# Questions at an interface: a nanobody against a response regulator receiver protein

The target is a response regulator receiver protein from Frankiaceae.

Target sequence: MRAIGTRPYIPGRALIVDDNDMIRTLVSRLLSHDGHEVDAAASVEDALALPVADYHALIIDVRLGAERGTDLIERLRSQDPSMPARCLLLTGGIDDDLPPDVAVLYKPFTADDLSAAVRALGDVQPSGASPR

Starting nanobody, numbered sequentially: QVQLQESGGGLVQAGGSLRLSCAGSGRISDLDYVAWFRQAPGKEREFVSSIDRSSDYKVYRDSVKGRFTIARDNAANAVYLQMNSLKPEDTAVYYCAAVDMFNDDDYWGQGTQVTVSS

A model of the two together, with the target as the first chain:
């Protein structure tokens, strides 16, 4: 199947990475309600075992137990420099040193906030653009 | 801290109705989402419905949409699940759950049994 560029928005495959079972389930349900096909992972290792290049959106909590979601993003960047443009970090606002080229959604967020942030990833041009 | 307690379960005939209540020992209105989950014997726990704090945005599992209604009553410090047109496949233990996204905390009740006889 081929992605249709702009309008209407066509949901695709999404990955939620969060070590909290309740949040992972809720975010999965919110994204599925929007029509996405959603997979979930509880850790960096579990996420990297999935076909990460197939997801049009990767929603990643900054805090993943002993690791950080930014560690996952740097692993993805090293494999494919276009991957950070498909990532959305979830943060409580006290996390430092977030990559400036990755979209951020601050907790707490509503269902509408999440939906809008994920849709905005689909509108971002691929690589080669200056992030400013 | 919040402790959650479900009530309102019981035995009901197919086609009947029940209203589940989730009461909190602390202010439920401070939690970002409140949700109902259910677990039938030998099956995985599954999402039923949720309601968010700020917009009253409601999500339902497809199989209950149009039959179940979630509602928040902040004055009563409670969340309700009105279950209509009950079917035998709705038989499960129903759990109330809530999440505080900022602190990455989640809270679960002890569950209440719902049994729908044919």
């Amino acid at each position: 199947m081929r992605a249709i560029g702009t309008r209407p928005y066509i949901p695709g495959r999404a990955l939620i990475v969060d070590d909290n079972d309740m949040i992972r389930t809720l975010v999965s349900r919110l994204l599925s309600h929007d029509g996405h096909e959603v997979d979930a992972a509880a850790s960096v290792e579990d996420a990297l075992a999935l076909p990460v290049a197939d997801y049009h959106a990767l929603i990643i909590d900054v805090r993943l137990g002993a690791e950080r979601g930014t560690d996952l993003i740097e692993r993805l960047r090293s494999q494919d420099p276009s991957m950070p443009a498909r990532c959305l970090l979830l943060t409580g606002g006290i996390d430092d040193d977030l990559p400036p080229d990755v979209a951020v959604l601050y907790k707490p967020f509503t269902a509408d906030d999440l939906s809008a942030a994920v849709r905005a990833l689909g509108d971002v041009q691929p690589s080669g653009a200056s992030p400013r | 801290q919040v402790q959650l307690q479900e009530s309102g379960g019981g035995l009901v005939q197919a086609g009947g109705s029940l209203r589940l209540s989730c009461a909190g020992s602390g202010r439920i209105s401070d939690l970002d989402y409140v949700a109902w989950f259910r677990q039938a014997p030998g099956k995985e726990r599954e999402f039923v419905s949720s309601i968010d704090r700020s917009s009253d945005y409601k999500v339902y599992r497809d199989s209950v949409k149009g039959r179940f209604t979630i509602a928040r009553d902040n004055a009563a410090n409670a969340v309700y699940l009105q279950m209509n047109s009950l079917k035998p496949e709705d038989t499960a233990v129903y759990y109330c759950a809530a999440v505080d996204m900022f602190n990455d905390d989640d809270y679960w009740g002890q569950g209440t049994q719902v049994t729908v006889s044919s």

Every structure and every effect described here is computed by a structure prediction model, and none has been confirmed by experiment.

## 1. Tyr57Lys + Ala98Ile + Met101Asp

Problem: The starting design is the reference. Does the Tyr57Lys + Ala98Ile + Met101Asp variant lose affinity for the target?

Solution: Yes, a loss of affinity is predicted. In the reference, Tyr57 in CDR2 hydrogen-bonds to the target's His33 and packs against its Ala111. In CDR3, Met101 packs on the target's Lys107 and Phe109, while Ala98 makes only slight contact with Met22. The variant has no reliable predicted pose. Putting charge at two packing positions may be costly, but the three substitutions can't be separated here.

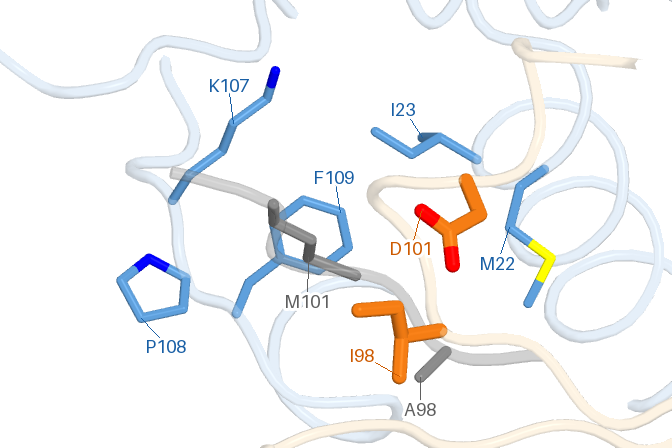
Met101Asp and Ala98Ile laid onto the starting design's pose, near the target's Met22, Lys107, Pro108 and Phe109 (old side chains gray, new ones orange, target blue). Throughout, dashed lines are the polar contacts of just the one model drawn; some don't hold up in repeat predictions, and the text doesn't count them.

## 2. Tyr33Arg + Ser50His + Asp52Glu

Problem: Does Tyr33Arg + Ser50His + Asp52Glu confer improved recognition of the target?

Solution: No, recognition is predicted to worsen. The reference's Tyr33, in CDR1, packs on the target's Leu26 and hydrogen-bonds to the backbone of Ala111. Ser50 and Asp52, both in CDR2, touch the target only lightly, at Leu26 and at Thr110 and Ala111 respectively. The variant's interface can't be placed with confidence. Arginine gives up an aromatic ring beside a leucine, a plausible cost, though the blame can't yet be assigned.

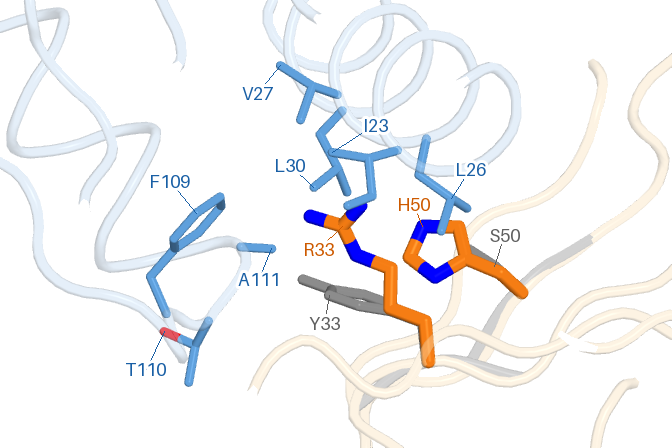
Tyr33Arg and Ser50His laid onto the earlier design's pose, near the target's Leu26, Leu30, Phe109 and Ala111.

## 3. Val59Ser

Problem: Is it true that Val59Ser, in CDR2, would leave binding to the target unaffected?

Solution: Yes, binding is predicted to be essentially unchanged. Val59 packs on the target's His33; Ser59 instead hydrogen-bonds to the target's Arg29. Elsewhere, the binder's Asp104 gains a salt bridge with Lys107, while Tyr33 and Tyr57 lose their hydrogen bonds to the target. These gains and losses perhaps offset one another. The reference keeps its valine.

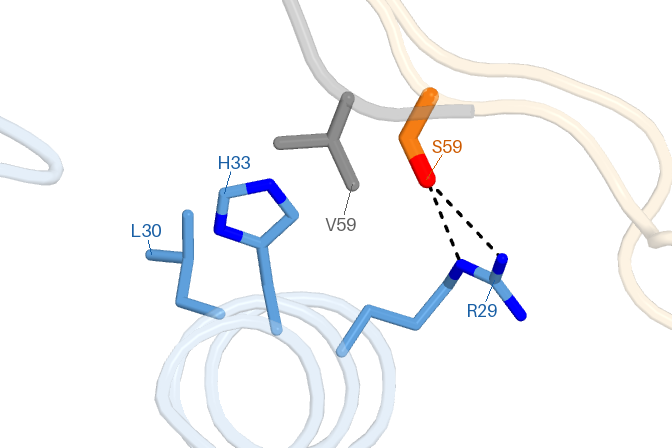
Val59Ser, with the target's Arg29, Leu30 and His33.

## 4. Tyr57Leu

Problem: Compare the Tyr57Leu variant with the reference: which binds the target more tightly?

Solution: Neither; the two are predicted to be about equal. Tyr57 hydrogen-bonds to the target's His33 and packs on Ala111, whereas Leu57 simply packs on His33. The binder's Phe102 also shifts its packing from the target's Gly92 to Pro108, and Asp104 loses its backbone hydrogen bond to Asn20. A bulky greasy side chain apparently makes up for the missing hydroxyl. Tyr57 stays in the reference.

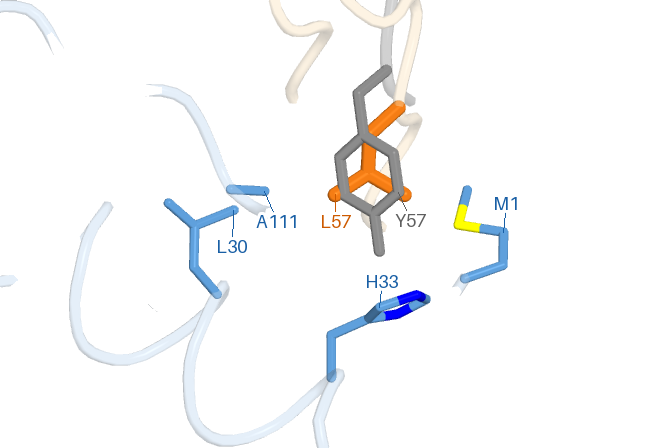
Tyr57Leu, with the target's Met1, Leu30, His33 and Ala111.

## 5. Ala97Asp

Problem: Is Ala97Asp something I'd regret ordering, binding-wise?

Solution: Probably; binding is predicted to get worse. Ala97 sits in CDR3, where its small side chain packs on the target's Met22. With aspartate there, the model offers no dependable pose, so there are no new contacts to read. The likely trouble is a negative charge set against a nonpolar methionine.

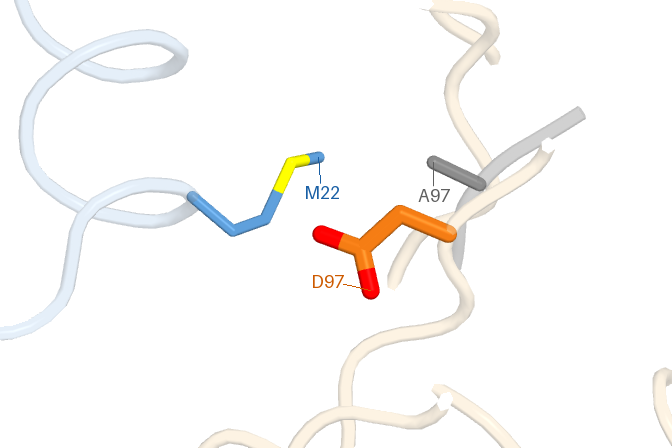
Ala97Asp, with the target's Met22.

## 6. Tyr33Arg

Problem: Arginine returns to position 33, now by itself. Does the Tyr33Arg variant lose affinity for the target?

Solution: Yes, affinity is predicted to drop. Tyr33's packing on the target's Leu26 and its hydrogen bond to the backbone of Ala111 are both at stake, and no trustworthy pose shows what arginine would do instead. This single substitution is enough to hurt the prediction, without help from positions 50 or 52. A charged, flexible chain seems a poor stand-in for an aromatic ring beside leucine.

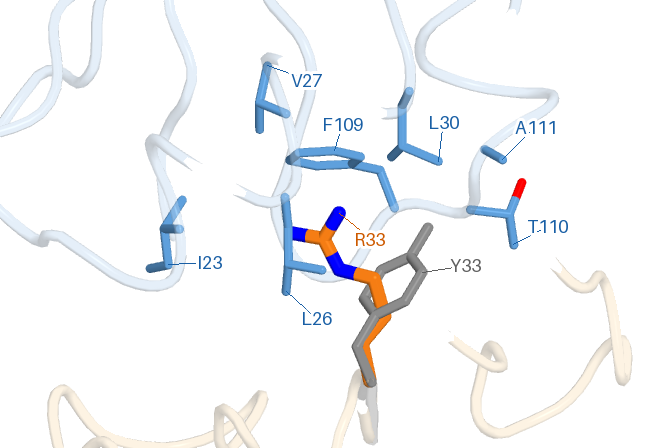
Tyr33Arg laid onto the earlier design's pose, near the target's Leu26, Leu30, Phe109 and Ala111.

## 7. Tyr57Glu

Problem: Does Tyr57Glu confer improved recognition of the target?

Solution: No, recognition is predicted to worsen. One might hope that glutamate would pair with the target's His33, which Tyr57 already meets through a hydrogen bond. The model gives no confident placement in which to see such a pairing. Leucine was tolerated at this CDR2 position, so the problem is more likely glutamate's charge than the mere loss of tyrosine's hydroxyl.

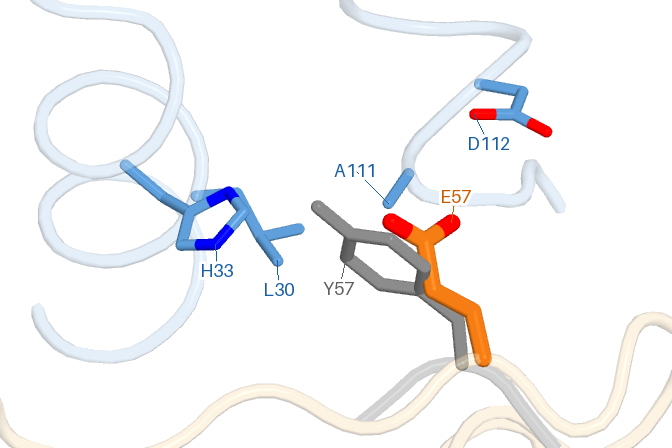
Tyr57Glu, with the target's Leu30, His33, Ala111 and Asp112.

## 8. Tyr33Thr

Problem: Is it true that Tyr33Thr would leave binding to the target unaffected?

Solution: No, binding is predicted to drop. Threonine is uncharged and retains a hydroxyl, but it is much smaller than tyrosine and has no ring. The reference's contacts with the target's Leu26 and the backbone of Ala111 have no reliably modelled replacement. Since arginine also fails here, charge can't be the whole story; losing the aromatic ring is the likelier common thread.

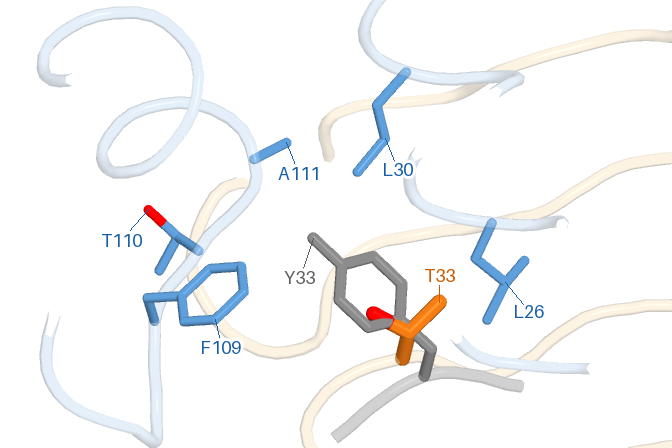
Tyr33Thr, with the target's Leu26, Leu30, Phe109, Thr110 and Ala111.

## 9. Ala97Leu + Ala98Leu + Asp106His

Problem: Compare the Ala97Leu + Ala98Leu + Asp106His variant with the reference: which binds the target more tightly?

Solution: The reference does, by prediction. All three positions lie in CDR3 and face the target's Met22: Ala97 and Asp106 pack on it, and Ala98 grazes it. The variant yields no clear pose. Three larger side chains may crowd this spot, but the result doesn't say which of them does the harm.

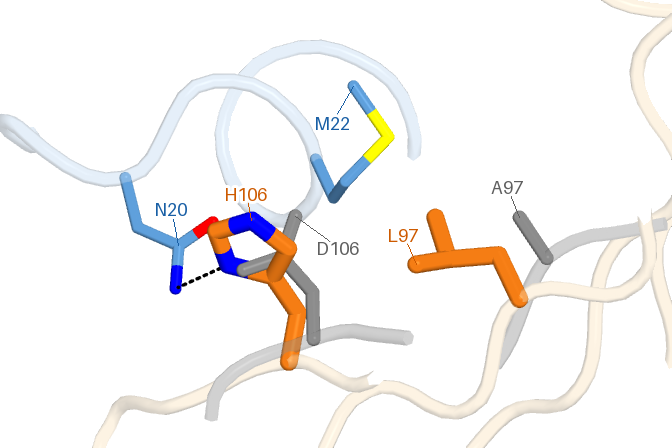
Asp106His and Ala97Leu, with the target's Asn20 and Met22.

## 10. Asp52Glu

Problem: Glutamate at position 52 has appeared before, in company. Is Asp52Glu alone something I'd regret ordering, binding-wise?

Solution: No, it is predicted to improve binding, and by a large margin. Asp52 scarcely reaches the target's Thr110 and Ala111. Glu52 packs on Thr110 and hydrogen-bonds to the backbone of Ala111, at the cost of Asp104's backbone hydrogen bond to Asn20. The same charge on a longer side chain probably makes the difference. This variant becomes the reference.

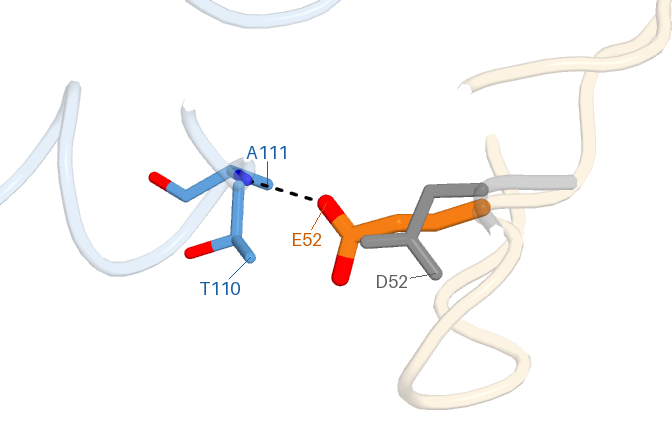
Asp52Glu, with the target's Thr110 and Ala111.

## 11. Tyr33Lys

Problem: Does the Tyr33Lys variant lose affinity for the target?

Solution: Yes, and the predicted loss is large. In the new reference, Tyr33 packs on the target's Leu26. Lysine has no confidently modelled position, so its own contacts remain unknown. Like arginine and threonine before it, lysine lacks an aromatic ring to lay against leucine, which is the simplest shared explanation. The reference keeps Tyr33 and Glu52.

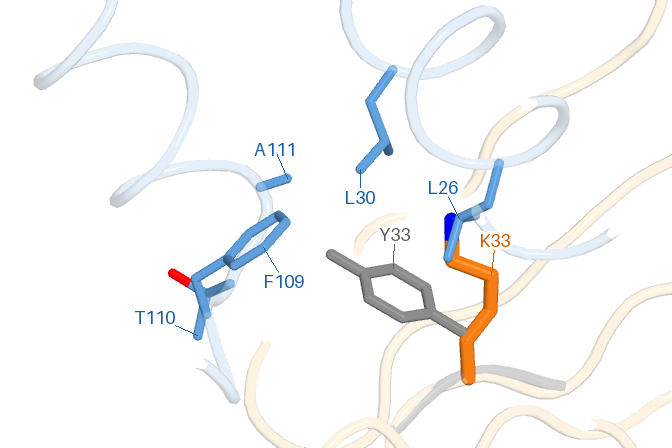
Tyr33Lys laid onto the earlier design's pose, near the target's Leu26, Leu30, Phe109, Thr110 and Ala111.

## 12. Asp106Asn

Problem: Does Asp106Asn, in CDR3, confer improved recognition of the target?

Solution: Yes, recognition is predicted to improve. Asp106 packs on the target's Met22. Asn106 keeps that packing and adds hydrogen bonds to the target's Asn20 and Asp21. Asparagine is about the same size as aspartate but neutral, so it probably sits more comfortably beside the acidic Asp21. The variant becomes the reference, now carrying Glu52 and Asn106.

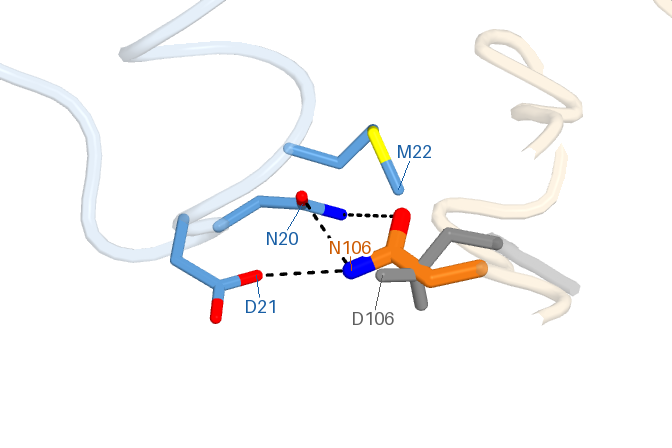
Asp106Asn, with the target's Asn20, Asp21 and Met22.

## 13. Tyr57Phe + Val99Leu + Asp104Ser

Problem: Is it true that Tyr57Phe + Val99Leu + Asp104Ser would leave binding to the target unaffected?

Solution: No, binding is predicted to rise. In CDR2, Phe57 gives up the hydrogen bond to the target's His33 but packs on Leu30, His33 and Ala111. In CDR3, Leu99 keeps Val99's packing on Met22 and Ile23 and extends it to Leu26. Asp104 lies near the target's like-charged Asp19; Ser104 removes that charge and holds Asn20 through a backbone hydrogen bond. Each change looks sensible, but the gain belongs to the trio. All three join the reference.

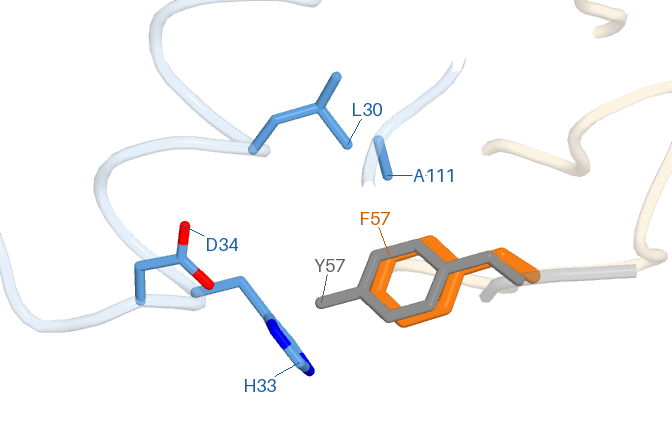
Tyr57Phe, with the target's Leu30, His33, Asp34 and Ala111.

## 14. Phe102Met

Problem: Compare the Phe102Met variant with the reference: which binds the target more tightly?

Solution: Neither; they are predicted to be about equivalent. Phe102, in CDR3, packs on the target's Gly92 and Pro108, while Met102 keeps only the Gly92 contact. Both side chains are large and nonpolar, which may be all this position asks for. The reference retains Phe102.

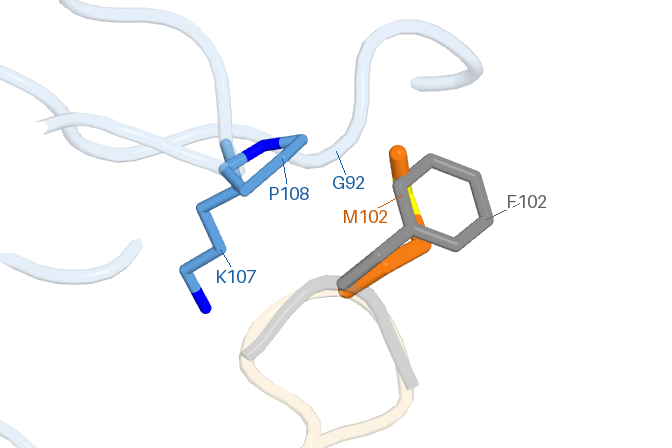
Phe102Met, with the target's Gly92, Lys107 and Pro108.

## 15. Met101Ile

Problem: Is Met101Ile something I'd regret ordering, binding-wise?

Solution: Probably; binding is predicted to get worse. Yet Met101 and Ile101 pack on the same three target residues, Lys107, Pro108 and Phe109, and the binder's Phe102 even gains packing on Lys107. The contacts therefore don't explain the decline. The reference keeps its methionine.

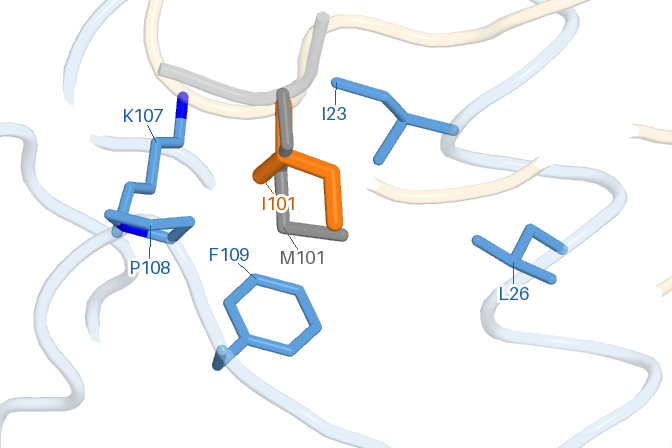
Met101Ile, with the target's Ile23, Leu26, Lys107, Pro108 and Phe109.

## 16. Phe57Thr

Problem: Does the Phe57Thr variant lose affinity for the target?

Solution: Yes, a loss of affinity is predicted. Phe57 packs on the target's Leu30, His33 and Ala111; Thr57 keeps only a faint touch on Ala111. Threonine is probably too small and too polar to fill the space. The reference stands.

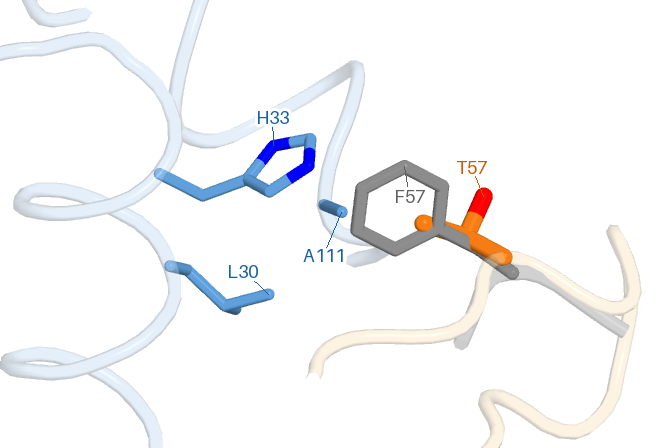
Phe57Thr, with the target's Leu30, His33 and Ala111.

## The best design, and what this target wants

The best design overall carries Asp52Glu, Tyr57Phe, Val99Leu, Asp104Ser and Asp106Asn, and is predicted to bind far better than the starting nanobody.

Final nanobody: QVQLQESGGGLVQAGGSLRLSCAGSGRISDLDYVAWFRQAPGKEREFVSSIERSSDFKVYRDSVKGRFTIARDNAANAVYLQMNSLKPEDTAVYYCAALDMFNSDNYWGQGTQVTVSS

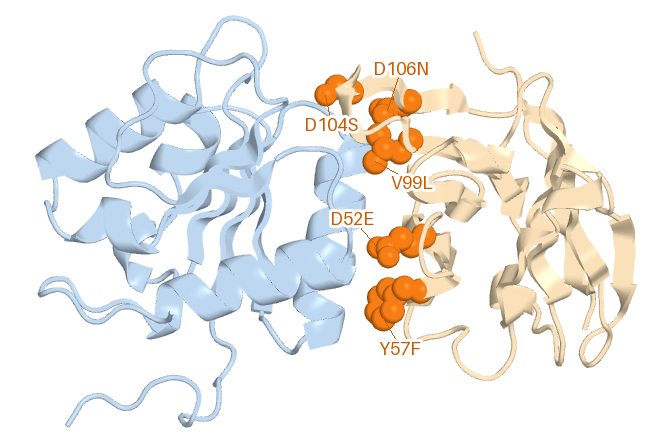
The whole final complex, target pale blue and binder pale orange, with the side chains that differ from the start as orange spheres.

What do the predictions favor? Above all, a nonpolar surface facing the target's Met22, Leu26 and Leu30, with well-chosen polar contacts at its edges.

Position 33 wants its tyrosine: arginine, lysine and threonine all score as losses. Position 57 wants a sizeable, largely nonpolar side chain. Leucine matches tyrosine, phenylalanine arrives within a winning trio, and glutamate and threonine each fail. Position 52 wants glutamate, long enough to reach the backbone of the target's Ala111; this is the clearest single gain.

In CDR3, position 106 favors asparagine beside the target's Asn20 and Asp21. Leu99 and Ser104 look suitable, but they were tested only together with Phe57. Position 101 favors methionine over isoleucine, for reasons the contacts don't reveal. Position 97 is best left as alanine: aspartate hurts, and leucine appears only in a losing combination. Positions 59 and 102 are more forgiving, at least of the one substitution tried at each.

What should a designer avoid? Charge at positions 33, 57 and 97, and small side chains where a ring fills space at 33 and 57. Extra negative charge near the target's Asp19 and Asp21 also looks unwise, though at position 104 that remains an inference from a combined variant.